# Side-chain replacements in a minibinder against a YcgN family cysteine cluster protein

The site on this YcgN family cysteine cluster protein, from Pseudidiomarina aestuarii, mixes exposed backbone and hydrophobic side chains with clusters of carboxylates. A binder has to cover the nonpolar surface while compensating nearby acidic groups for any water they lose.

Target sequence: MSDAEWESLCDGCGKCCLHKLIDDDDPDETVHYTDVACQLLNTETARCSQYAIRKSLVPDCVVIHRDNVHELTYMPHSCAYRRLAEGRGLAPWHPLRNQGSQRAMIAAGISAVSRVISEQHTNEDLELRIVTWPLYDSE

Starting binder, 78 residues: NHGPMSLTKRSLAIVQRRADAVERFGGRRVAARLRRLRRELAAAGSVAAKVEIMRQAREAAKYFMDNEAGIDFDRYFQ

In silico complex, binder last:
């Protein structure tokens, strides 16, 4: 698989760029998503505004590779990379199955588009912005 | 893409910083309450309980800073 093909698998949902919490006391390590997004995420498109240089601007950003995807257990269940790592294939709403359009993904409730606030625009504690909708994985 | 942060360690540090600031600005009773809430947070058995304690701690610190110390909480802790 070429790098371009690998990159095309991203559904563009934006959920992996949301800040996440794991309770130190939870042996199951359940991931709690917030609706607070990375400073680089455009909240209206759910696209990284500086994708090519994101590691330079946000050193903690994790680049998803073929070599590490199985180790990223905190990724949303709906994520195309996670689905493929688990042998589930692309969802019916995936842009590659919908002529490149995200409309079906948005309608299915998968996308972060217009559902999140940038960390640049809130100082509320992340613990107070935990939400459950990012856990949703439709058909 | 961001890996998760530690909820409890993060929450304990935030409440500690706010308790120290409240005490610095003369809020000894509020600071003592914040430190008690921090101990309760450390002992809480669920995320829901920890979140509620965080809400109470933020509310108390913000009220003291904004209304008693006259210091803008949001700017001070930005």
């Amino acid at each position: 698989m070429s790098d371009a093909e690998w990159e095309s698998l991203c559904d563009g949902c934006g959920k992996c760029c949301l800040h996440k919490l794991i309770d130190d006391d939870d042996p199951d390590e359940t991931v709690h998503y917030t609706d607070v997004a990375c400073q680089l995420l455009n909240t209206e498109t759910a696209r990284c505004s500086q994708y090519a240089i994101r590691k330079s601007l946000v050193p903690d950003c994790v680049v998803i590779h073929r070599d590490n995807v199985h180790e990223l257990t905190y990724m949303p269940h709906s994520c195309a990379y996670r689905r493929l790592a688990e042998g589930r294939g692309l969802a019916p709403w995936h842009p590659l199955r919908n002529q490149g359009s995200q409309r079906a993904m948005i309608a299915a409730g998968i996308s972060a588009v217009s559902r999140v606030i940038s960390e640049q625009h809130t100082n509320e504690d992340l613990e107070l912005r935990i939400v459950t909708w990012p856990l949703y994985d439709s058909e | 893409n961001h890996g998760p942060m530690s909820l409890t360690k993060r929450s304990l540090a935030i409440v500690q910083r706010r308790a120290d600031a409240v005490e610095r600005f003369g809020g000894r009773r509020v600071a003592a309450r914040l430190r008690r809430l921090r101990r309760e947070l450390a002992a809480a058995g669920s995320v829901a309980a920890k979140v509620e304690i965080m809400r109470q701690a933020r509310e108390a610190a913000k009220y003291f800073m904004d209304n008693e110390a006259g210091i803008d909480f949001d700017r001070y802790f930005q």

All structures and binding effects here come from computation, and however plausible, none has been measured.

Each mutant is made from the reference, the best design so far, and compared with it. The starting binder is the first reference. Replaced residues always belong to the binder, and the partners they touch belong to the target.

## Met5 to Ile, Val51 to Ala

Met5, in the N-terminal loop, lies against target His19 and Leu126, while Val51 in helix 3 rests on Glu127. Predicted affinity is lower. Ile5 keeps the backbone hydrogen bonds to target Lys20 and Ile22, but its side chain meets Leu21 instead, and Ala51 only grazes the target. Shorter reach at either position may be responsible.

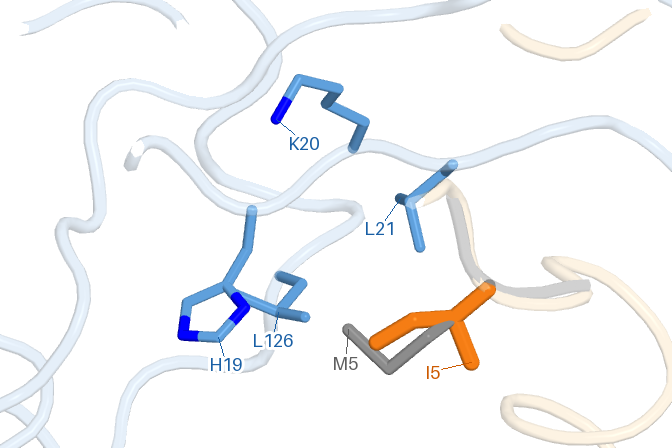
Met5 to Ile near target His19, Lys20, Leu21 and Leu126, with the old side chain gray, the new one orange and target residues blue. Only one of the repeated predictions is pictured each time, with dashes for its possible hydrogen bonds; a bond that most other predictions lack is treated as absent in the text.

## Pro4 to Arg, Ala42 to Ile, Val51 to Thr

Pro4 nestles against target Lys20, Leu21, Ile22 and Tyr74. Ala42 in helix 2 brushes Asp25, and Val51 meets Glu127. The calculation strongly disfavors this mutant. Arg4 retains only Ile22 and Tyr74, while Ile42 and Thr51 make marginal contact. Losing the compact, rigid proline may loosen the loop.

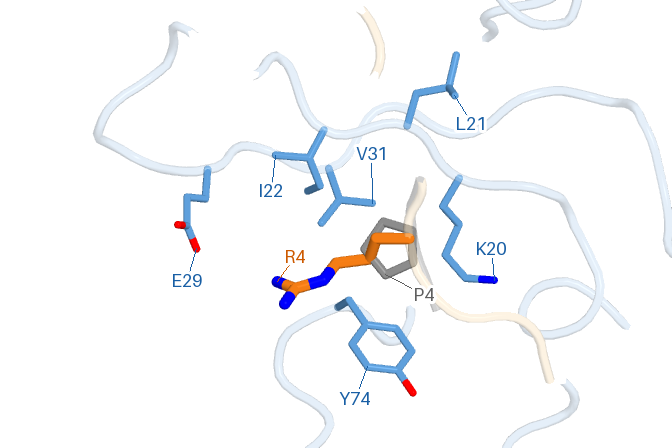
Pro4 to Arg near target Lys20, Leu21, Ile22 and Tyr74.

## Ile14 to Thr, Arg55 to Tyr

Ile14 in helix 1 skims target Asp125 and Glu127, and Arg55 in helix 3 leans on Leu128. Predicted affinity is essentially unchanged. Thr14 and Tyr55 hardly reach the target, suggesting that both positions are peripheral. The reference stays.

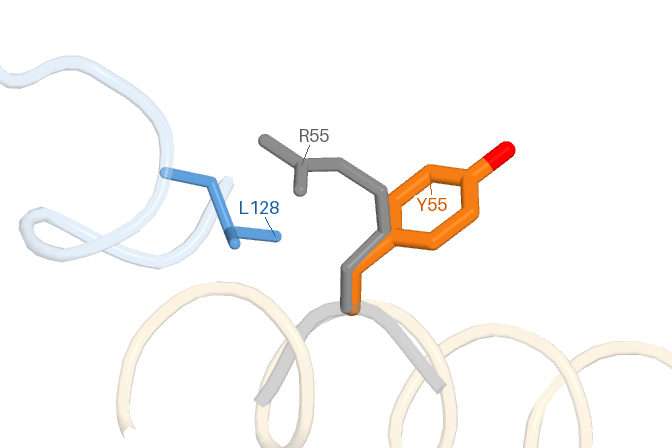
Arg55 to Tyr beside target Leu128.

## Leu7 to Glu, Arg55 to Phe, Arg58 to Asn

Leu7, opening helix 1, sits against target Leu21 and Glu127. Arg55 and Arg58 touch Leu128, and Arg58 also bonds to Asn123 and pairs with Asp125. The mutant is far inferior by the score, with no reliable binding pose. Adding a carboxylate and removing cations probably suits this acidic surface poorly.

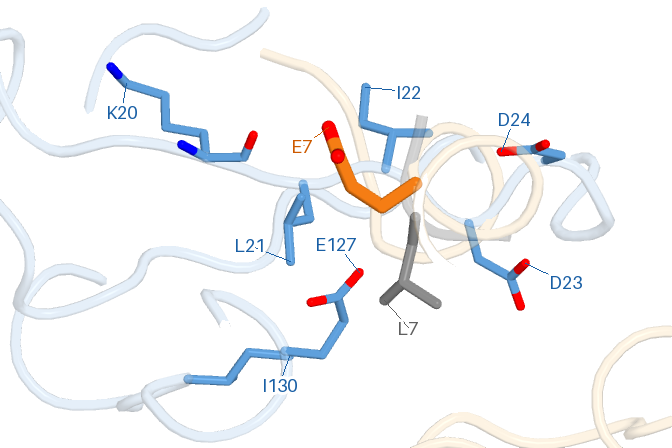
Leu7 to Glu, overlaid on the reference pose, near target Leu21, Ile22 and Glu127.

## Leu7 to Lys, Val51 to Ala

Leu7 and Val51 both contact target Glu127, with Leu7 also covering Leu21. Predicted affinity is much lower, and the binder's placement becomes uncertain. Ala51 still allowed a defined complex alongside Ile5, so suspicion falls on Lys7. Position 7 seems to need nonpolar bulk even with acids nearby.

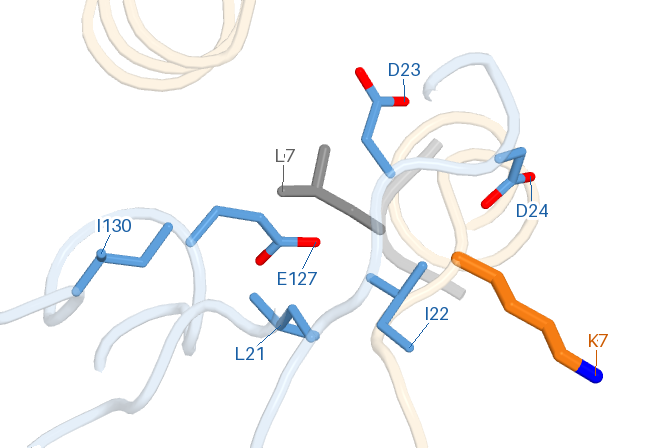
Leu7 to Lys, overlaid on the reference pose, near target Leu21, Asp24 and Glu127.

## Gly3 to Leu, Arg10 to Trp, Met54 to Val

Gly3 grazes target Tyr74. Arg10 in helix 1 lies along Leu126 and forms a salt bridge with Glu127, and Met54 in helix 3 covers Asp125 and Glu127. The modelled interface deteriorates sharply. Leu3 gains target Val62 and Tyr74, and Val54 adds Leu128, but Trp10 cannot form the salt bridge. Binder Asn1, His2 and Pro4 also lose packing, so the loop may be displaced.

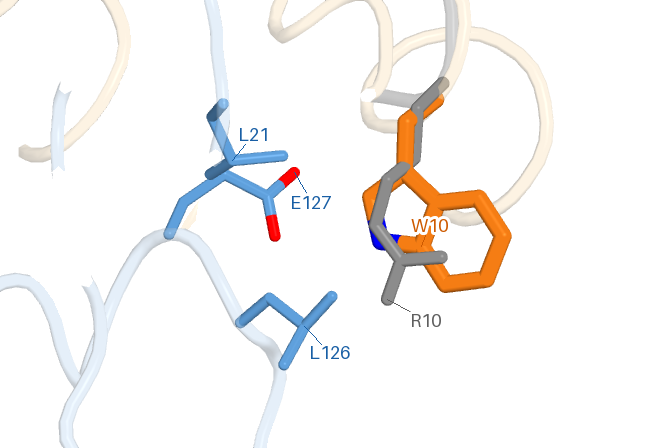
Arg10 to Trp near target Leu21, Leu126 and Glu127.

## Asn1 to Gln, Met5 to Gln, Thr8 to Ser

Asn1 fits against target Cys16, Val62 and Ile64, hydrogen bonding to Tyr74 and the Val62 backbone. Met5 covers His19 and Leu126, while Thr8 in helix 1 bonds to Asp23 and touches Asp24. The calculation disfavors the mutant. Gln1 loses the side-chain bond to Val62, Gln5 keeps only backbone bonds, and Ser8 holds Asp23 without packing against Asp24. Any of these losses could contribute.

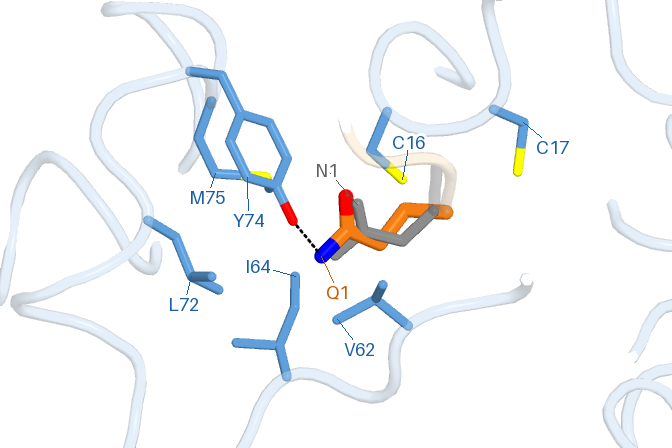
Asn1 to Gln near target Cys16, Val62, Ile64 and Tyr74.

## Pro4 to Asn, Leu7 to Lys, Arg10 to Asp

Pro4 and Leu7 share target Leu21, and Arg10 pairs with Glu127. By the score this mutant is greatly inferior, and no dependable pose emerges. Nonpolar cover is removed, and Asp10 would probably repel the target's glutamate.

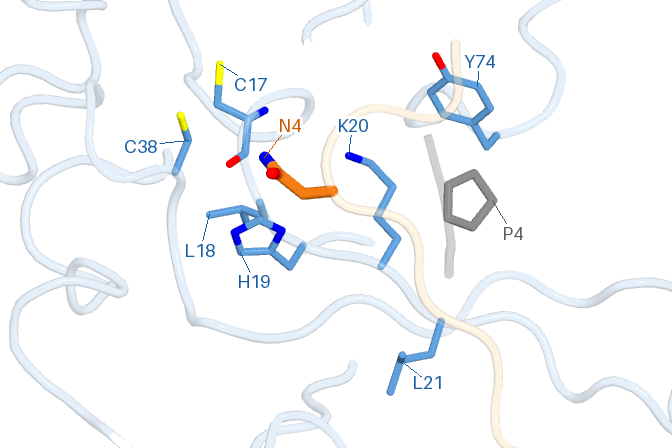
Pro4 to Asn, overlaid on the reference pose, near target Lys20, Leu21 and Tyr74.

## Thr8 to Tyr, Ile14 to Met, Arg55 to Leu

Thr8 engages target Asp23 and Asp24, Ile14 skims Asp125 and Glu127, and Arg55 meets Leu128. Predicted affinity is far lower. Met14 stays marginal and Leu55 keeps Leu128, but Tyr8 loses the hydrogen bond to Asp23. Since positions 14 and 55 tolerated other replacements, the bulky ring is the likeliest cause.

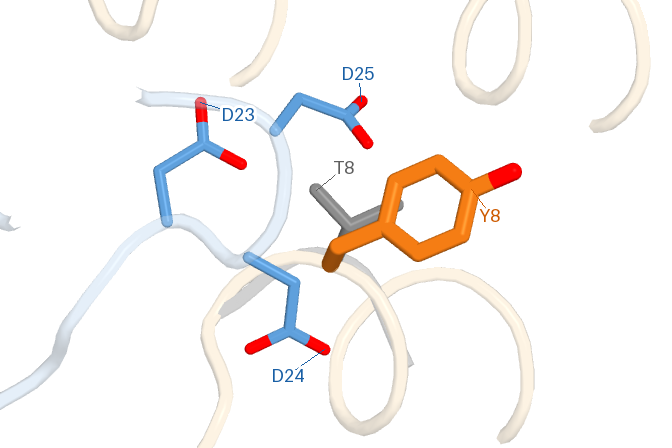
Thr8 to Tyr beside target Asp23, Asp24 and Asp25.

## Pro4 to Ile, Lys50 to Leu

Pro4 contacts target Lys20 through Ile22 and Tyr74, while Lys50 in helix 3 forms salt bridges with Asp23 and Asp25. The modelled interface deteriorates severely, leaving the pose in doubt. Isoleucine lacks proline's backbone constraint and leucine cannot pair with aspartates, and either could matter.

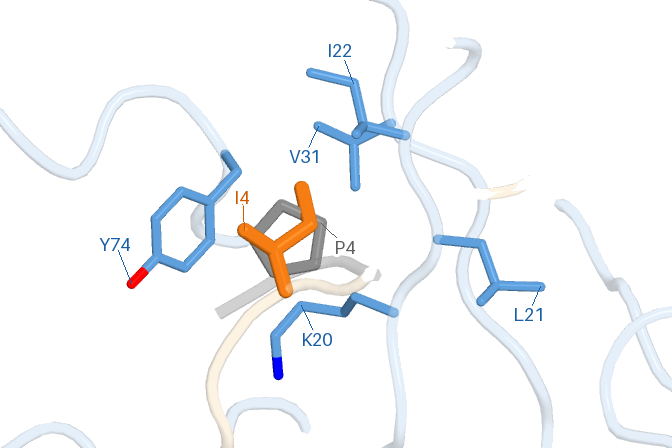
Pro4 to Ile near target Lys20, Leu21, Ile22 and Tyr74.

## Thr8 to Ile, Asp74 to Ile

Thr8 hydrogen bonds to target Asp23, and binder Asp74 in helix 4 does so to Asn123. This pair is heavily disfavored by the calculation, which finds no trustworthy arrangement. Isoleucine branches like threonine, but its side chain cannot supply either polar bond, a plausible reason for the loss.

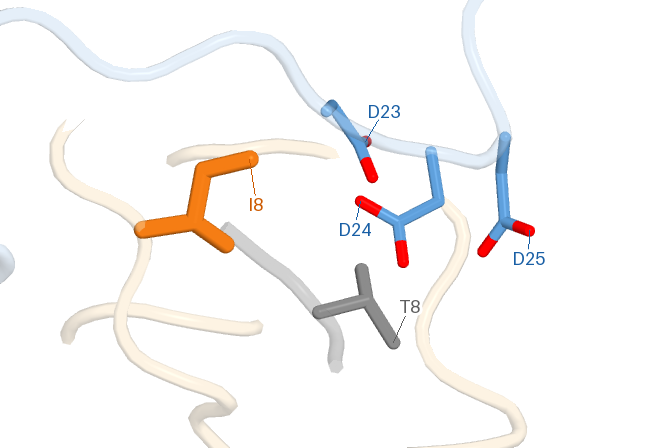
Thr8 to Ile, overlaid on the reference pose, beside target Asp23, Asp24 and Asp25.

## Asn1 to Gln, Ser6 to Asn

Asn1 bonds to target Val62 and Tyr74, and Ser6, just before helix 1, bonds to Asp24. The mutant is inferior by the score. Gln1 again misses the side-chain bond to Val62, and Asn6 touches Asp24 without bonding. Longer side chains apparently misplace the polar groups.

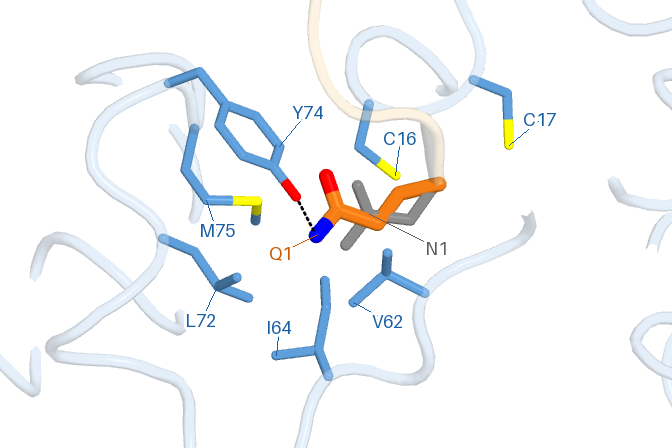
Asn1 to Gln near target Cys16, Val62, Ile64 and Tyr74.

## Lys9 to Tyr, Arg18 to Ala, Val51 to Phe

In helix 1, the Lys9 backbone bonds to target Asp24 and Arg18 pairs with Asp125. Val51 rests on Glu127. Predicted affinity is much lower, with no well-defined complex. Lost positive charge or crowding by Phe51 might explain it.

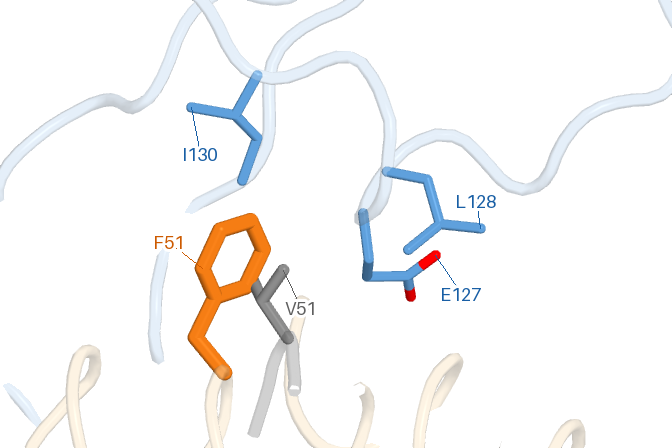
Val51 to Phe near target Glu127, Leu128 and Ile130.

## Leu7 to Ala, Arg10 to Phe, Ala44 to Val

Leu7 and Arg10 together cover target Leu21, Leu126 and Glu127, while Ala44, in a loop, brushes Asp25. The calculation strongly disfavors this combination and cannot place it reliably. Ala7 would probably leave a gap, and Phe10 offers the glutamate no countercharge.

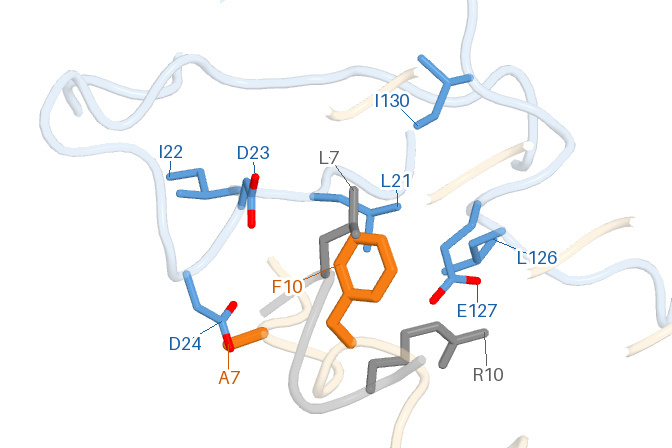
Arg10 to Phe and Leu7 to Ala, overlaid on the reference pose, near target Leu21, Leu126 and Glu127.

## Asn1 to Lys, Ala42 to Met

Asn1 bonds to target Val62 and Tyr74, whereas Ala42 only skims Asp25. The modelled interface deteriorates. Lys1 preserves the packing and the backbone pairing with Val62 but loses the other hydrogen bonds, and Met42 finds no lasting partner. As with glutamine, extra length seems a poor match for position 1.

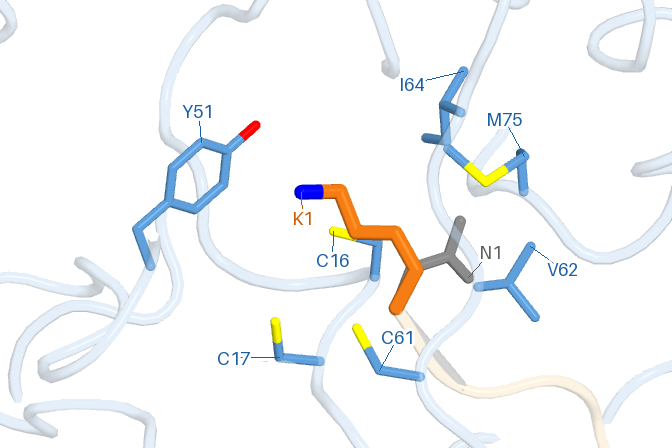
Asn1 to Lys near target Cys16, Val62 and Ile64.

## Ser6 to Gln, Arg10 to His, Val47 to Ile

Ser6 bonds to target Asp24, Arg10 pairs with Glu127, and Val47 in helix 3 touches Asp23 and His32. Predicted affinity is lower. Gln6 merely rests on Asp24, His10 offers Glu127 a hydrogen bond in place of the salt bridge, and Ile47 keeps only His32. Each plausibly loosens the hold on an acidic residue.

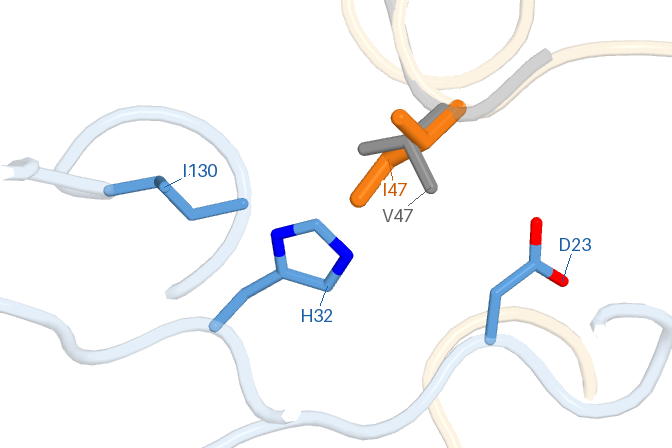
Val47 to Ile near target Asp23, His32 and Ile130.

## Ser11 to Gly, Glu68 to Val

Ser11 in helix 1 hydrogen bonds to target Glu127, while Glu68 in helix 3 has no persistent partner. The modelled interface improves, and both replacements enter the new reference. Gly11 bonds to Glu127 through its backbone and binder Lys9 now packs against Asp24, although Leu7 and Thr8 lose their backbone bonds to that aspartate. Val68 stays out of contact. A closer approach to Glu127 or reduced negative charge could help, but the two cannot be separated.

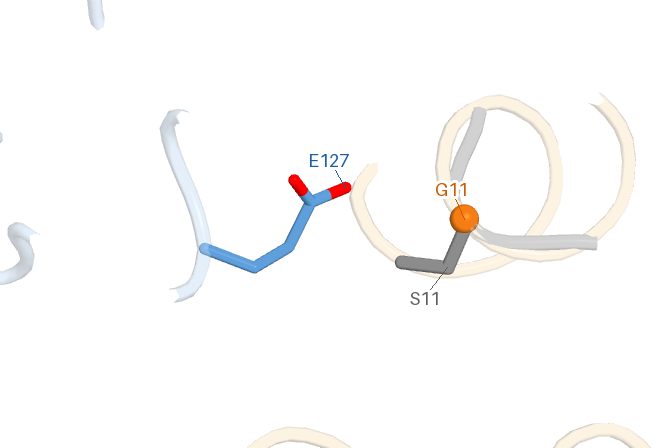
Ser11 to Gly beside target Glu127.

## Leu7 to Gln, Thr8 to Lys, Arg10 to Ile

In the new reference, Leu7 covers target Leu21, Thr8 bonds to Asp23, and Arg10 pairs with Glu127. The result is far inferior by the score, and its pose is unresolved. Moving the cation from position 10 to 8 preserves net charge, so the position of each polar and nonpolar group probably matters.

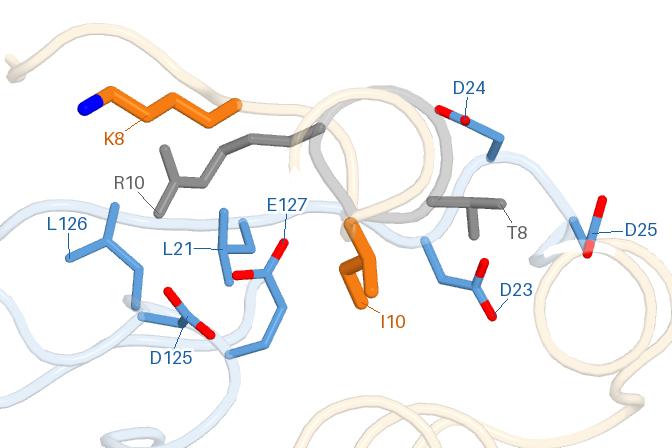
Arg10 to Ile and Thr8 to Lys, overlaid on the reference pose, near target Asp23, Asp24, Leu126 and Glu127.

## Ala13 to Arg, Glu59 to Asp, Asp72 to Ser

Ala13 in helix 1, Glu59 in helix 3 and Asp72 in a loop all lack sustained target contact. The calculation favors this mutant, which becomes the reference. The new side chains also stay clear of the target. Binder Arg55 regains packing against Leu128, while Arg58 exchanges its salt bridge with Asp125 for one with Glu124 and loses its bond to the Asn123 backbone. These contacts do not clearly explain the gain, though a more positive binder may suit the acidic site.

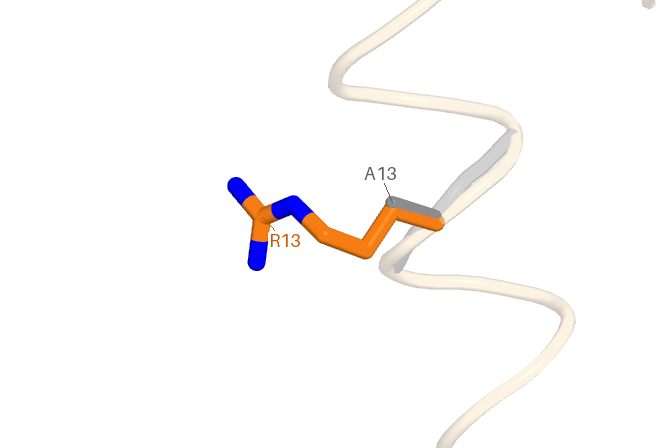
Ala13 to Arg, with no target residue close enough to be drawn.

## The resulting design

The best design carries Ser11 to Gly, Ala13 to Arg, Glu59 to Asp, Glu68 to Val and Asp72 to Ser. Its predicted affinity is far higher than that of the starting binder, and its interface is modelled with confidence.

Final binder: NHGPMSLTKRGLRIVQRRADAVERFGGRRVAARLRRLRRELAAAGSVAAKVEIMRQARDAAKYFMDNVAGISFDRYFQ

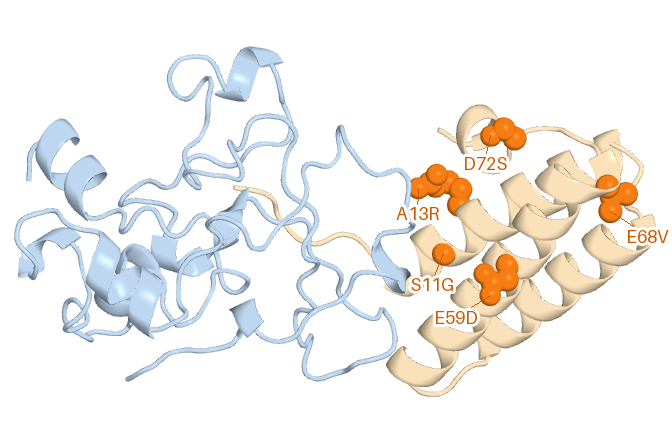
The final complex, with the target pale blue, the binder pale orange and the side chains that differ from the start as orange spheres.

## What this target wants from a binder

The predictions favor an N-terminal loop that pairs with the target backbone at Cys16, Lys20, Ile22 and Val62. Binder position 1 suits a short amide, with His2 alongside, and position 4 suits a compact proline. Position 5 suits a long nonpolar chain reaching target His19 and Leu126, and position 7 a leucine covering Leu21.

Around the target's acids, the calculation prefers small hydroxyl residues at binder positions 6 and 8, bonding to Asp24 and Asp23. It also favors well-placed cations: Arg10 for target Glu127, Lys50 for Asp23 and Asp25, Arg18 for Asp125, and Arg58 for Glu124. Binder Val47 and Met54 add packing.

The modelled results argue against shrinking Leu7 or making it polar, replacing Pro4, lengthening residues 1, 6 or 8, and removing the salt-bridging cations. Every mutant combines replacements, so these individual preferences remain inferences. Both predicted gains leave those anchors in place and make the binder more positive through positions outside the contact surface.